# Designing a minibinder against a dodecin domain-containing protein

The target is a dodecin domain-containing protein from Streptosporangiaceae.

Target sequence: MSVRKFPLTLRVAVTGATPDEIREAAVAQALAFFGSSTELDIISAEAEPEGEHHSRYRAVVVFRKVA

Starting binder: SPPEVFEDEFAFRGRRVRVRAVARRDPDRPGYWIVRINDSPPRRYRVVDGILRFQHQIAEGTYLNFVFRVKDGRLTDIDRYALVLDEAYLRLLQ

Computed backbone of the complex, before any changes:
């Protein structure tokens, strides 16, 4: 029986009114996960409107830790 | 055939999290796998389009996700990721 390990990426789901607000919220969650001095790469980000009037968005931002 | 074993350990919010997943084909149900994560009861998962997916909650709003391709009775082409839903997003899902 062999034990296997795999690379870890982080997907953070957040809401916000602007792209900057979304990025700031997602980065805050990623730093809380990995540690406050961690360097991060954003691999991708996807957002869609939430609710009526589309004044806010829900987004998933994908991070990986920079070595 | 022997079970598939996956193990990982990582820092999460200042503590170490250890996860051990043991997966095997269900001998009684073709297209299903039985997965045990740590000391939790085994659960059965259906293979859909050649993919086995399962997840493990490690905190409120935080999940480890496992995605495997099933080929020749084995698990390959693994994807593993942590998913964090922030508090505002969690309220949206209620």
């Amino acid at each position: 029986m062999s034990v296997r390990k795999f690379p870890l990426t982080l997907r953070v789901a957040v809401t916000g009114a602007t792209p900057d607000e979304i990025r700031e919220a997602a980065v805050a969650q990623a730093l809380a996960f990995f540690g406050s001095s961690t360097e991060l790469d954003i691999i991708s980000a996807e957002a869609e409107p939430e609710g009526e009037h589309h004044s806010r968005y829900r987004a998933v931002v994908v991070f990986r830790k920079v070595a | 055939s022997p079970p598939e074993v996956f193990e990982d350990e990582f820092a999460f919010r200042g503590r170490r999290v250890r996860v051990r997943a043991v997966a095997r084909r269900d001998p009684d149900r073709p297209g299903y796998w039985i997965v045990r994560i740590n000391d939790s009861p085994p659960r059965r998962y259906r293979v859909v389009d050649g993919i086995l997916r399962f997840q493990h909650q490690i905190a409120e709003g935080t999940y480890l996700n496992f995605v495997f391709r099933v080929k020749d009775g084995r698990l390959t082409d693994i994807d593993r990721y942590a998913l964090v839903l922030d508090e505002a997003y969690l309220r949206l899902l209620q």

Every structure and binding outcome here comes from prediction, and nothing has been measured.

## The binder's paired strands

Our first candidate carries Asp8Asn, Ala11Pro and Glu60Arg, and the modelled interface deteriorates. In the binder's first strand, Asp8 only grazes the target's Phe6, whereas Asn8 lies against target Lys5 and Phe6 and hydrogen-bonds to the Phe6 backbone. Pro11 reaches target Phe34 and Lys65, while loop position 60 stays out of contact. But the binder shifts, and its Asp79 and Tyr81 let go of the target's Arg11. That loss may outweigh the gains, so the starting design remains the running best.

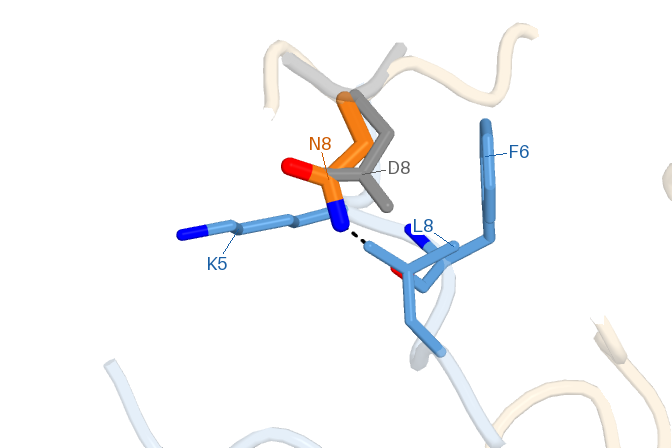
Asp8Asn near target Lys5, Phe6 and Leu8, with the old side chain in gray, the new one in orange and target residues in blue. Only one of the repeated predictions is pictured each time, with dashes for its possible hydrogen bonds; only those that persist from model to model count as bonds in the text.

With Phe12His, Arg80Phe and Ala82Lys, the modelled interface deteriorates sharply. In the running best, Phe12 and Ala82 both touch the target's Phe33, and Arg80 rests against its Phe6. Ala82, in the binder's eighth strand, also pairs backbones with target Thr9 and Arg11. The candidate has no reliable placement, so we can only infer that a long, charged lysine suits this hydrophobic spot poorly.

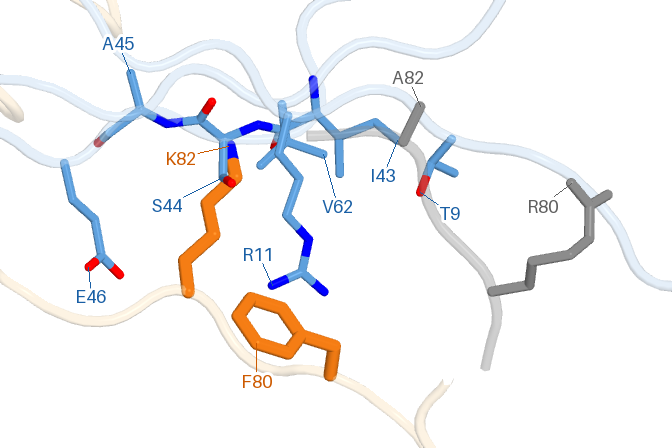
Arg80Phe and Ala82Lys overlaid on the earlier complex, near target Thr9, Arg11 and Ile43 to Glu46.

Next come Leu75Tyr, Asp79Glu and Leu83Gln, and the modelled interface deteriorates. Leu75, in the seventh strand, hydrogen-bonds through its backbone to the target's Arg4. In the eighth strand, Asp79 forms a salt bridge with target Arg11, and Leu83 lies against that same arginine. Glutamate keeps the charge but lengthens the reach, and glutamine gives up hydrophobic surface. Either could matter, but the docking is too uncertain to tell.

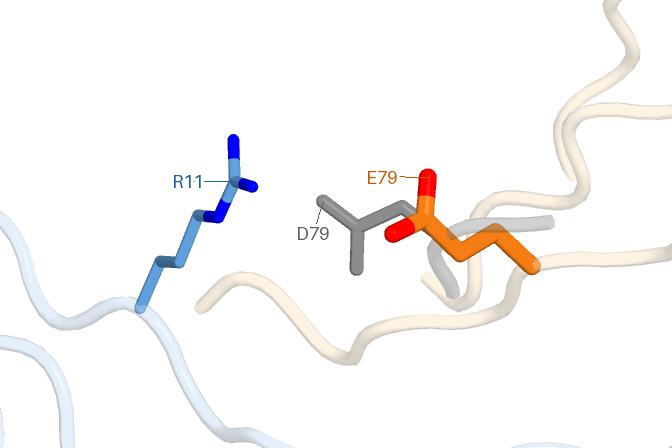
Asp79Glu beside the target's Arg11.

Glu7Lys, Ile78Lys and Leu83Ser make the modelled interface deteriorate severely. The binder's Glu7 touches target Val3 and pairs backbones with Arg4, while Ile78, in a loop, has no lasting contact. No dependable complex emerges. Added positive charge may be unwelcome near a target strand rich in arginine and lysine, and serine offers target Arg11 much less surface than leucine does.

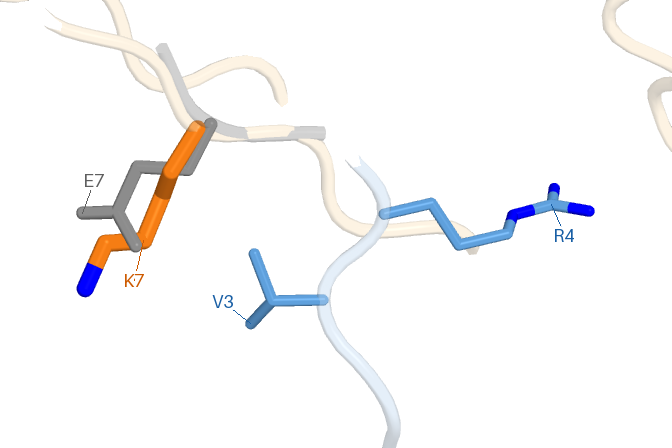
Glu7Lys overlaid on the earlier complex, beside target Val3 and Arg4.

## Around the target's N-terminal segment

Now take Glu4Leu with Glu7Pro: the modelled interface deteriorates greatly. Both sit in the binder's first strand and engage the target's Arg4, Glu4 by a salt bridge and Glu7 through its backbone. Leucine has no charge, and proline has no backbone NH to donate. Those losses could explain why the binder finds no convincing position.

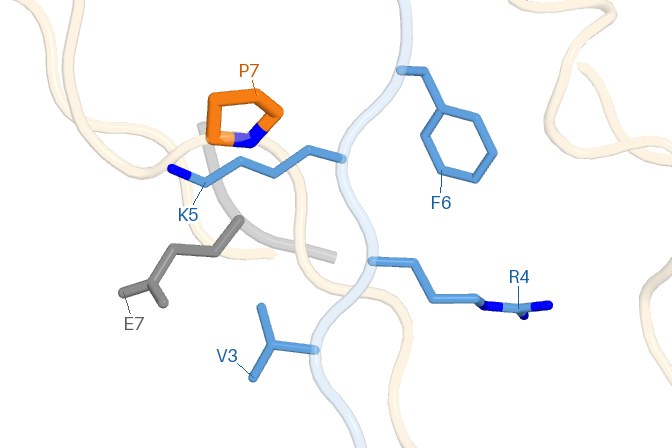
Glu7Pro overlaid on the earlier complex, along target Val3, Arg4, Lys5 and Phe6.

The modelled interface deteriorates when Asp8Asn is paired with Asp77Gly. Asn8 again bonds to the backbone of target Phe6, and now touches Leu8 as well as Lys5 and Phe6. Loop position 77 is out of contact before and after. As in the first candidate, the binder slides, and its Asp79 and Tyr81 lose target Arg11. This suggests that gains at one end do not pay for releasing that arginine.

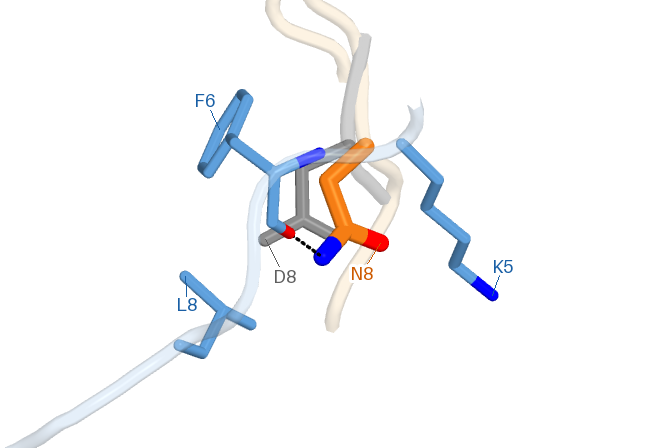
Asp8Asn with the old binder overlaid on the new complex, near target Lys5, Phe6 and Leu8.

For Phe6Trp with Leu83Met, the modelled interface deteriorates steeply. The binder's Phe6, in its first strand, lies against target Arg4, much as its Leu83 lies against target Arg11. Both replacements are hydrophobic, yet the complex cannot be placed with confidence. Shape may matter here, since tryptophan is bulkier and methionine more flexible.

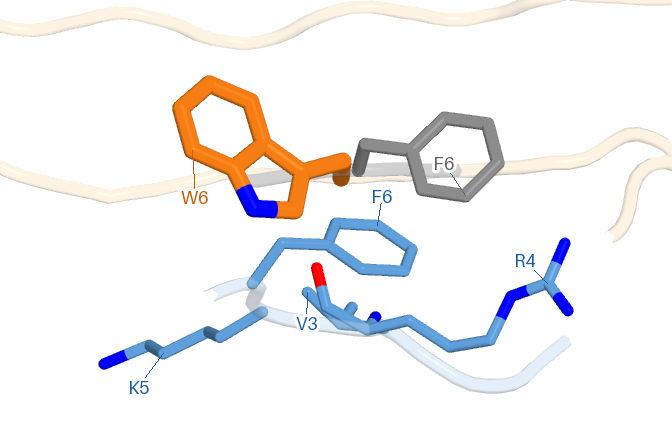
Phe6Trp overlaid on the earlier complex, beside target Val3, Arg4, Lys5 and Phe6.

Leu75Tyr together with Ile78Glu makes the modelled interface deteriorate markedly. Tyrosine could in principle keep Leu75's backbone bond to target Arg4, and Ile78 has no regular partner to lose. The old contacts therefore don't explain why the docking becomes unreliable. Perhaps these side chains support the binder's own shape.

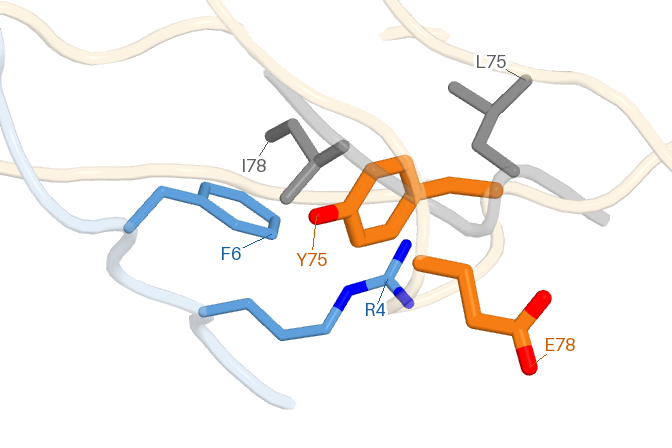
Leu75Tyr and Ile78Glu overlaid on the earlier complex, near target Arg4 and Phe6.

## Between the target's Phe6 and Arg11

We turn to Ile78Ser and Asp79His, and the modelled interface deteriorates heavily. Serine makes the binder's loop more polar, and histidine removes the negative charge that pairs with target Arg11. No trustworthy arrangement is found. The missing salt bridge is a plausible cause, although every candidate that replaces Ile78 fares badly too.

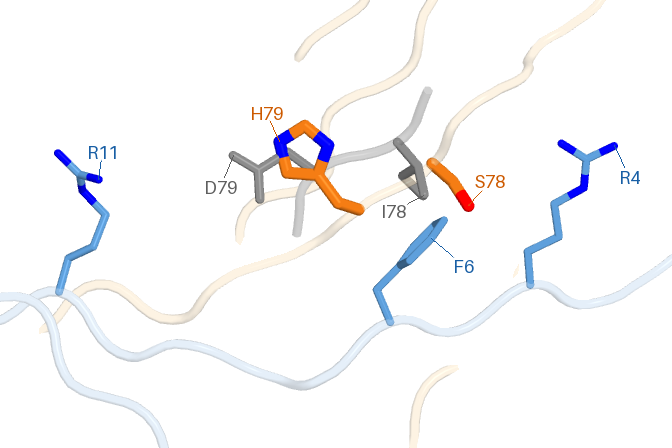
Asp79His and Ile78Ser near target Arg4, Phe6 and Arg11.

Combine Asp8Asn, Thr76Val and Arg80Ser, and the modelled interface improves. Asn8 again meets target Lys5 and Phe6, with its hydrogen bond to the Phe6 backbone. Ser80 keeps the old arginine's contact with target Phe6, bonds to the backbone of Pro7 and pairs backbones with Thr9. Position 76, in the seventh strand, stays out of contact.

Elsewhere, the binder's Glu7 and Arg13 gain backbone bonds to target Phe6 and Phe33 respectively, and its Phe10 trades target Phe33 for Leu8. This time the hold on target Arg11 survives. A small serine may let both binder strands engage at once, though no candidate tests it alone. All three mutations enter the running best.

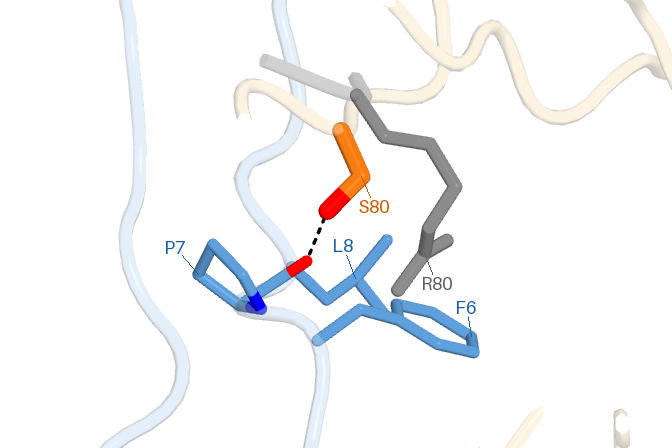
Arg80Ser beside target Phe6, Pro7 and Leu8.

Leu64Val, Phe66Asp and Leu83His follow, and the modelled interface deteriorates drastically. In the running best, Leu64 and Phe66 of the sixth strand both touch the target's Phe6. Valine shortens one support, and aspartate puts a charge where a ring was, a likely mismatch for an aromatic neighbour. Histidine also replaces the leucine beside target Arg11. With no credible docking, we cannot divide the blame.

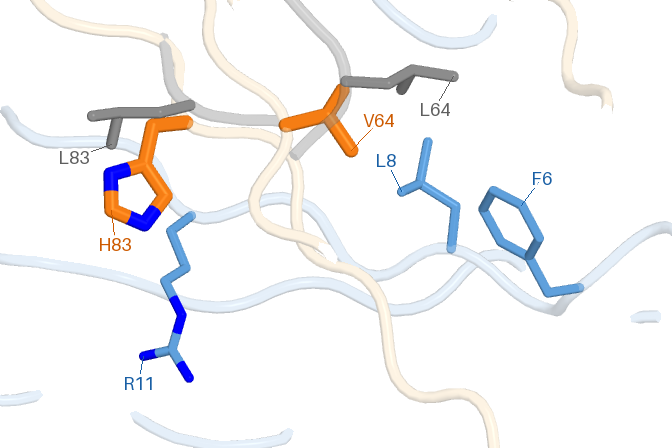
Leu64Val and Leu83His near target Phe6, Leu8 and Arg11.

## The target's helix and the strand alongside

With Ala11Pro and His56Lys, the modelled interface improves. The binder's Ala11 only brushes target Phe33, Phe34 and Lys65, whereas Pro11 settles against Phe34. Proline's nonpolar ring is a reasonable match for that aromatic side chain. Position 56, in the fifth strand, makes no lasting contact either way.

The binder's Phe10 regains target Phe33, while its Ile58 and Thr62 leave that residue and its Leu64 leaves target Phe6. Pro11 also appeared in our first candidate, so any benefit seems to depend on its surroundings. Both mutations are carried forward.

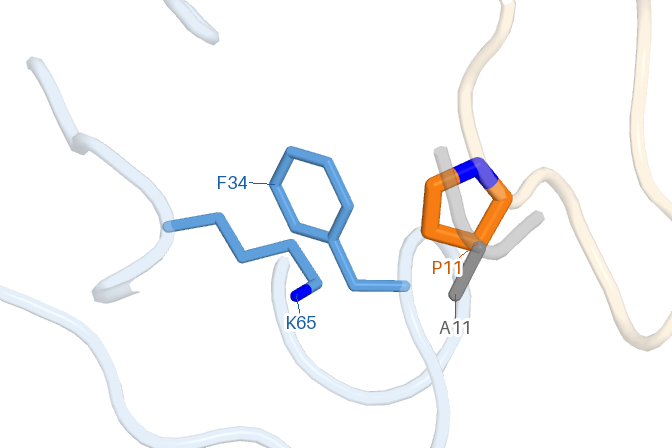
Ala11Pro beside target Phe34 and Lys65.

Under Phe66Met and Tyr81Thr, the modelled interface deteriorates substantially. Met66 still touches target Phe6. In the eighth strand, Tyr81 lies against target Thr9 and Arg11, and Thr81 keeps the arginine contact while hydrogen-bonding to Thr9. Yet the binder's Asp79 loses its salt bridge, its Asp86 loses a hydrogen bond to target Gln29, and the Phe6 residues of the two chains separate. The broad aromatic rings may be holding neighbouring contacts in place.

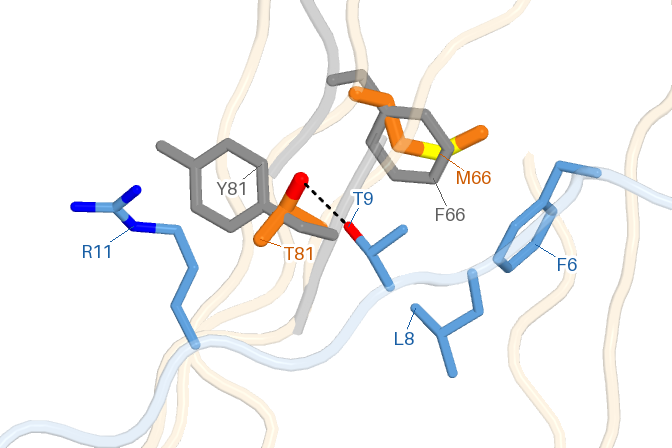
Tyr81Thr and Phe66Met near target Phe6, Leu8, Thr9 and Arg11.

Introduce Glu4Tyr and Ala82Leu, and the modelled interface deteriorates dramatically. The binder docks in another way altogether. Position 4 exchanges its salt bridge with target Arg4 for contact with Phe33, while position 82 abandons target Thr9, Arg11 and Phe33 to pair backbones with Arg4. As with lysine earlier, a large side chain at 82 may not fit, though losing Glu4's charge could contribute.

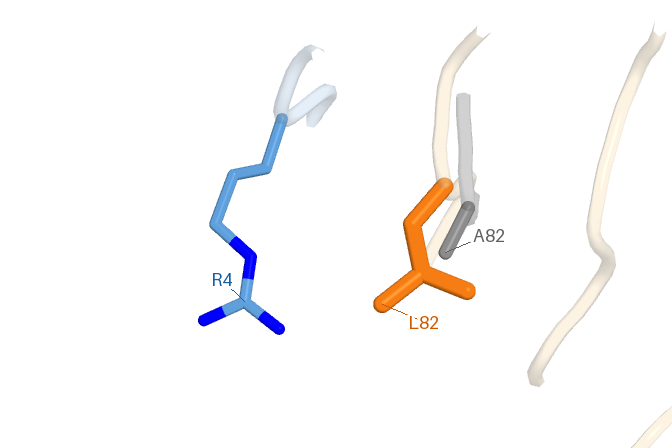
Ala82Leu with the old binder overlaid on the new complex, beside target Arg4.

The modelled interface improves with Asn65Val and Lys71Arg. Both lie in the binder's sixth strand, and neither touches the target consistently before or after, so contacts don't explain the gain. Valine favors β-strands and might steady the sheet next to the binder's Phe66. Both mutations join the running best.

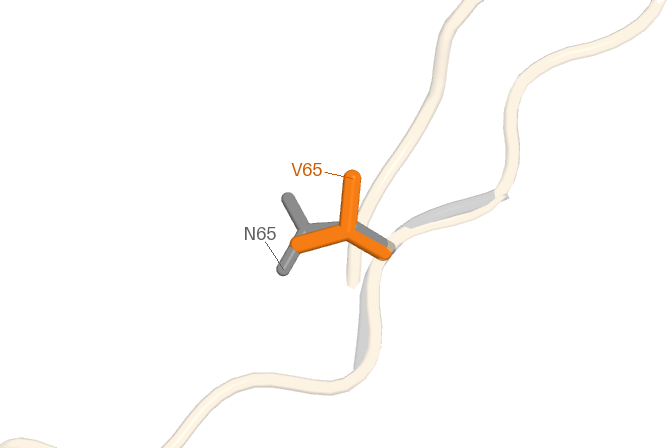
Asn65Val, with no target residue close enough to be drawn.

With Phe10Gly and Phe12Leu, the modelled interface deteriorates sharply. In the binder's first strand, Phe10 rests against target Leu8 and Phe33, and Phe12 against Phe33. Glycine loses those contacts, and leucine only skims target Ala32 and Phe33. The binder's Val19 and Ile78 also slip off target Phe6. The two rings probably provide hydrophobic cover that smaller residues cannot.

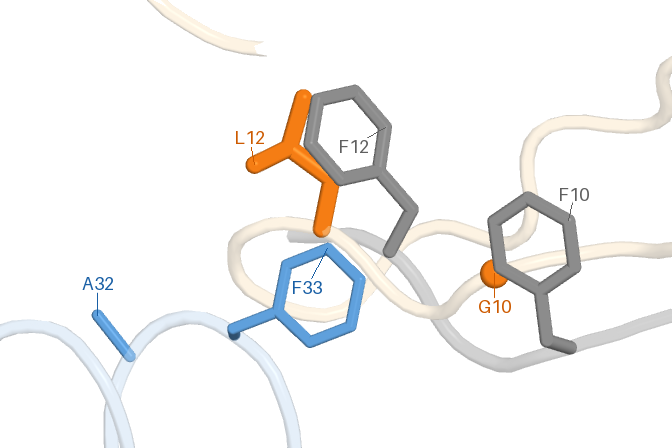
Phe10Gly and Phe12Leu with the old binder overlaid on the new complex, near target Ala32 and Phe33.

## The interface as a whole

The best design overall carries Asp8Asn, Ala11Pro, His56Lys, Asn65Val, Lys71Arg, Thr76Val and Arg80Ser. Its modelled interface is confidently placed and improves greatly on the start.

Final binder: SPPEVFENEFPFRGRRVRVRAVARRDPDRPGYWIVRINDSPPRRYRVVDGILRFQKQIAEGTYLVFVFRVRDGRLVDIDSYALVLDEAYLRLLQ

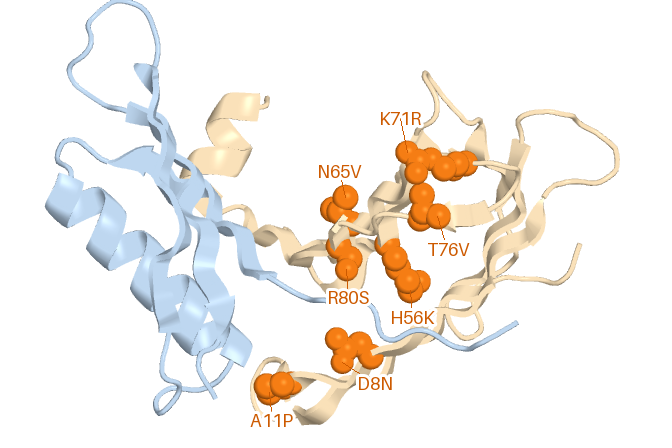
The whole final complex, with the target in pale blue, the binder in pale orange and side chains that differ from the start as orange spheres.

So what does this target want? The predictions favor backbone pairing along two stretches: binder Val5 and Glu7 with target Arg4 and Phe6, and binder Ala82, Val84 and Asp86 with target Thr9, Arg11 and Ala13. They favor acidic partners for the target's arginines, Glu4 for Arg4 and Asp79 for Arg11, with binder Phe6 against the former and Tyr81 and Leu83 against the latter.

The target's aromatic residues are best served, in these models, by hydrophobic neighbours: binder Phe10 and Phe12 at Phe33, Pro11 at Phe34, and Val19, Phe66 and Ile78 at Phe6. Compact polar side chains at binder positions 8 and 80, used together, reach the target's backbone. Tyr89 and Leu92 in the binder's helix cover target Thr15 and Arg58, though no candidate varies them.

The predictions argue against bulk at binder position 82, proline or lysine at 7, polar residues at 78, replacing Leu83 and shrinking the interface's aromatic rings. Because mutations always come in groups, each warning is an inference. The recurring lesson is that new contacts seem to help only while the hold on the target's Arg11 is kept.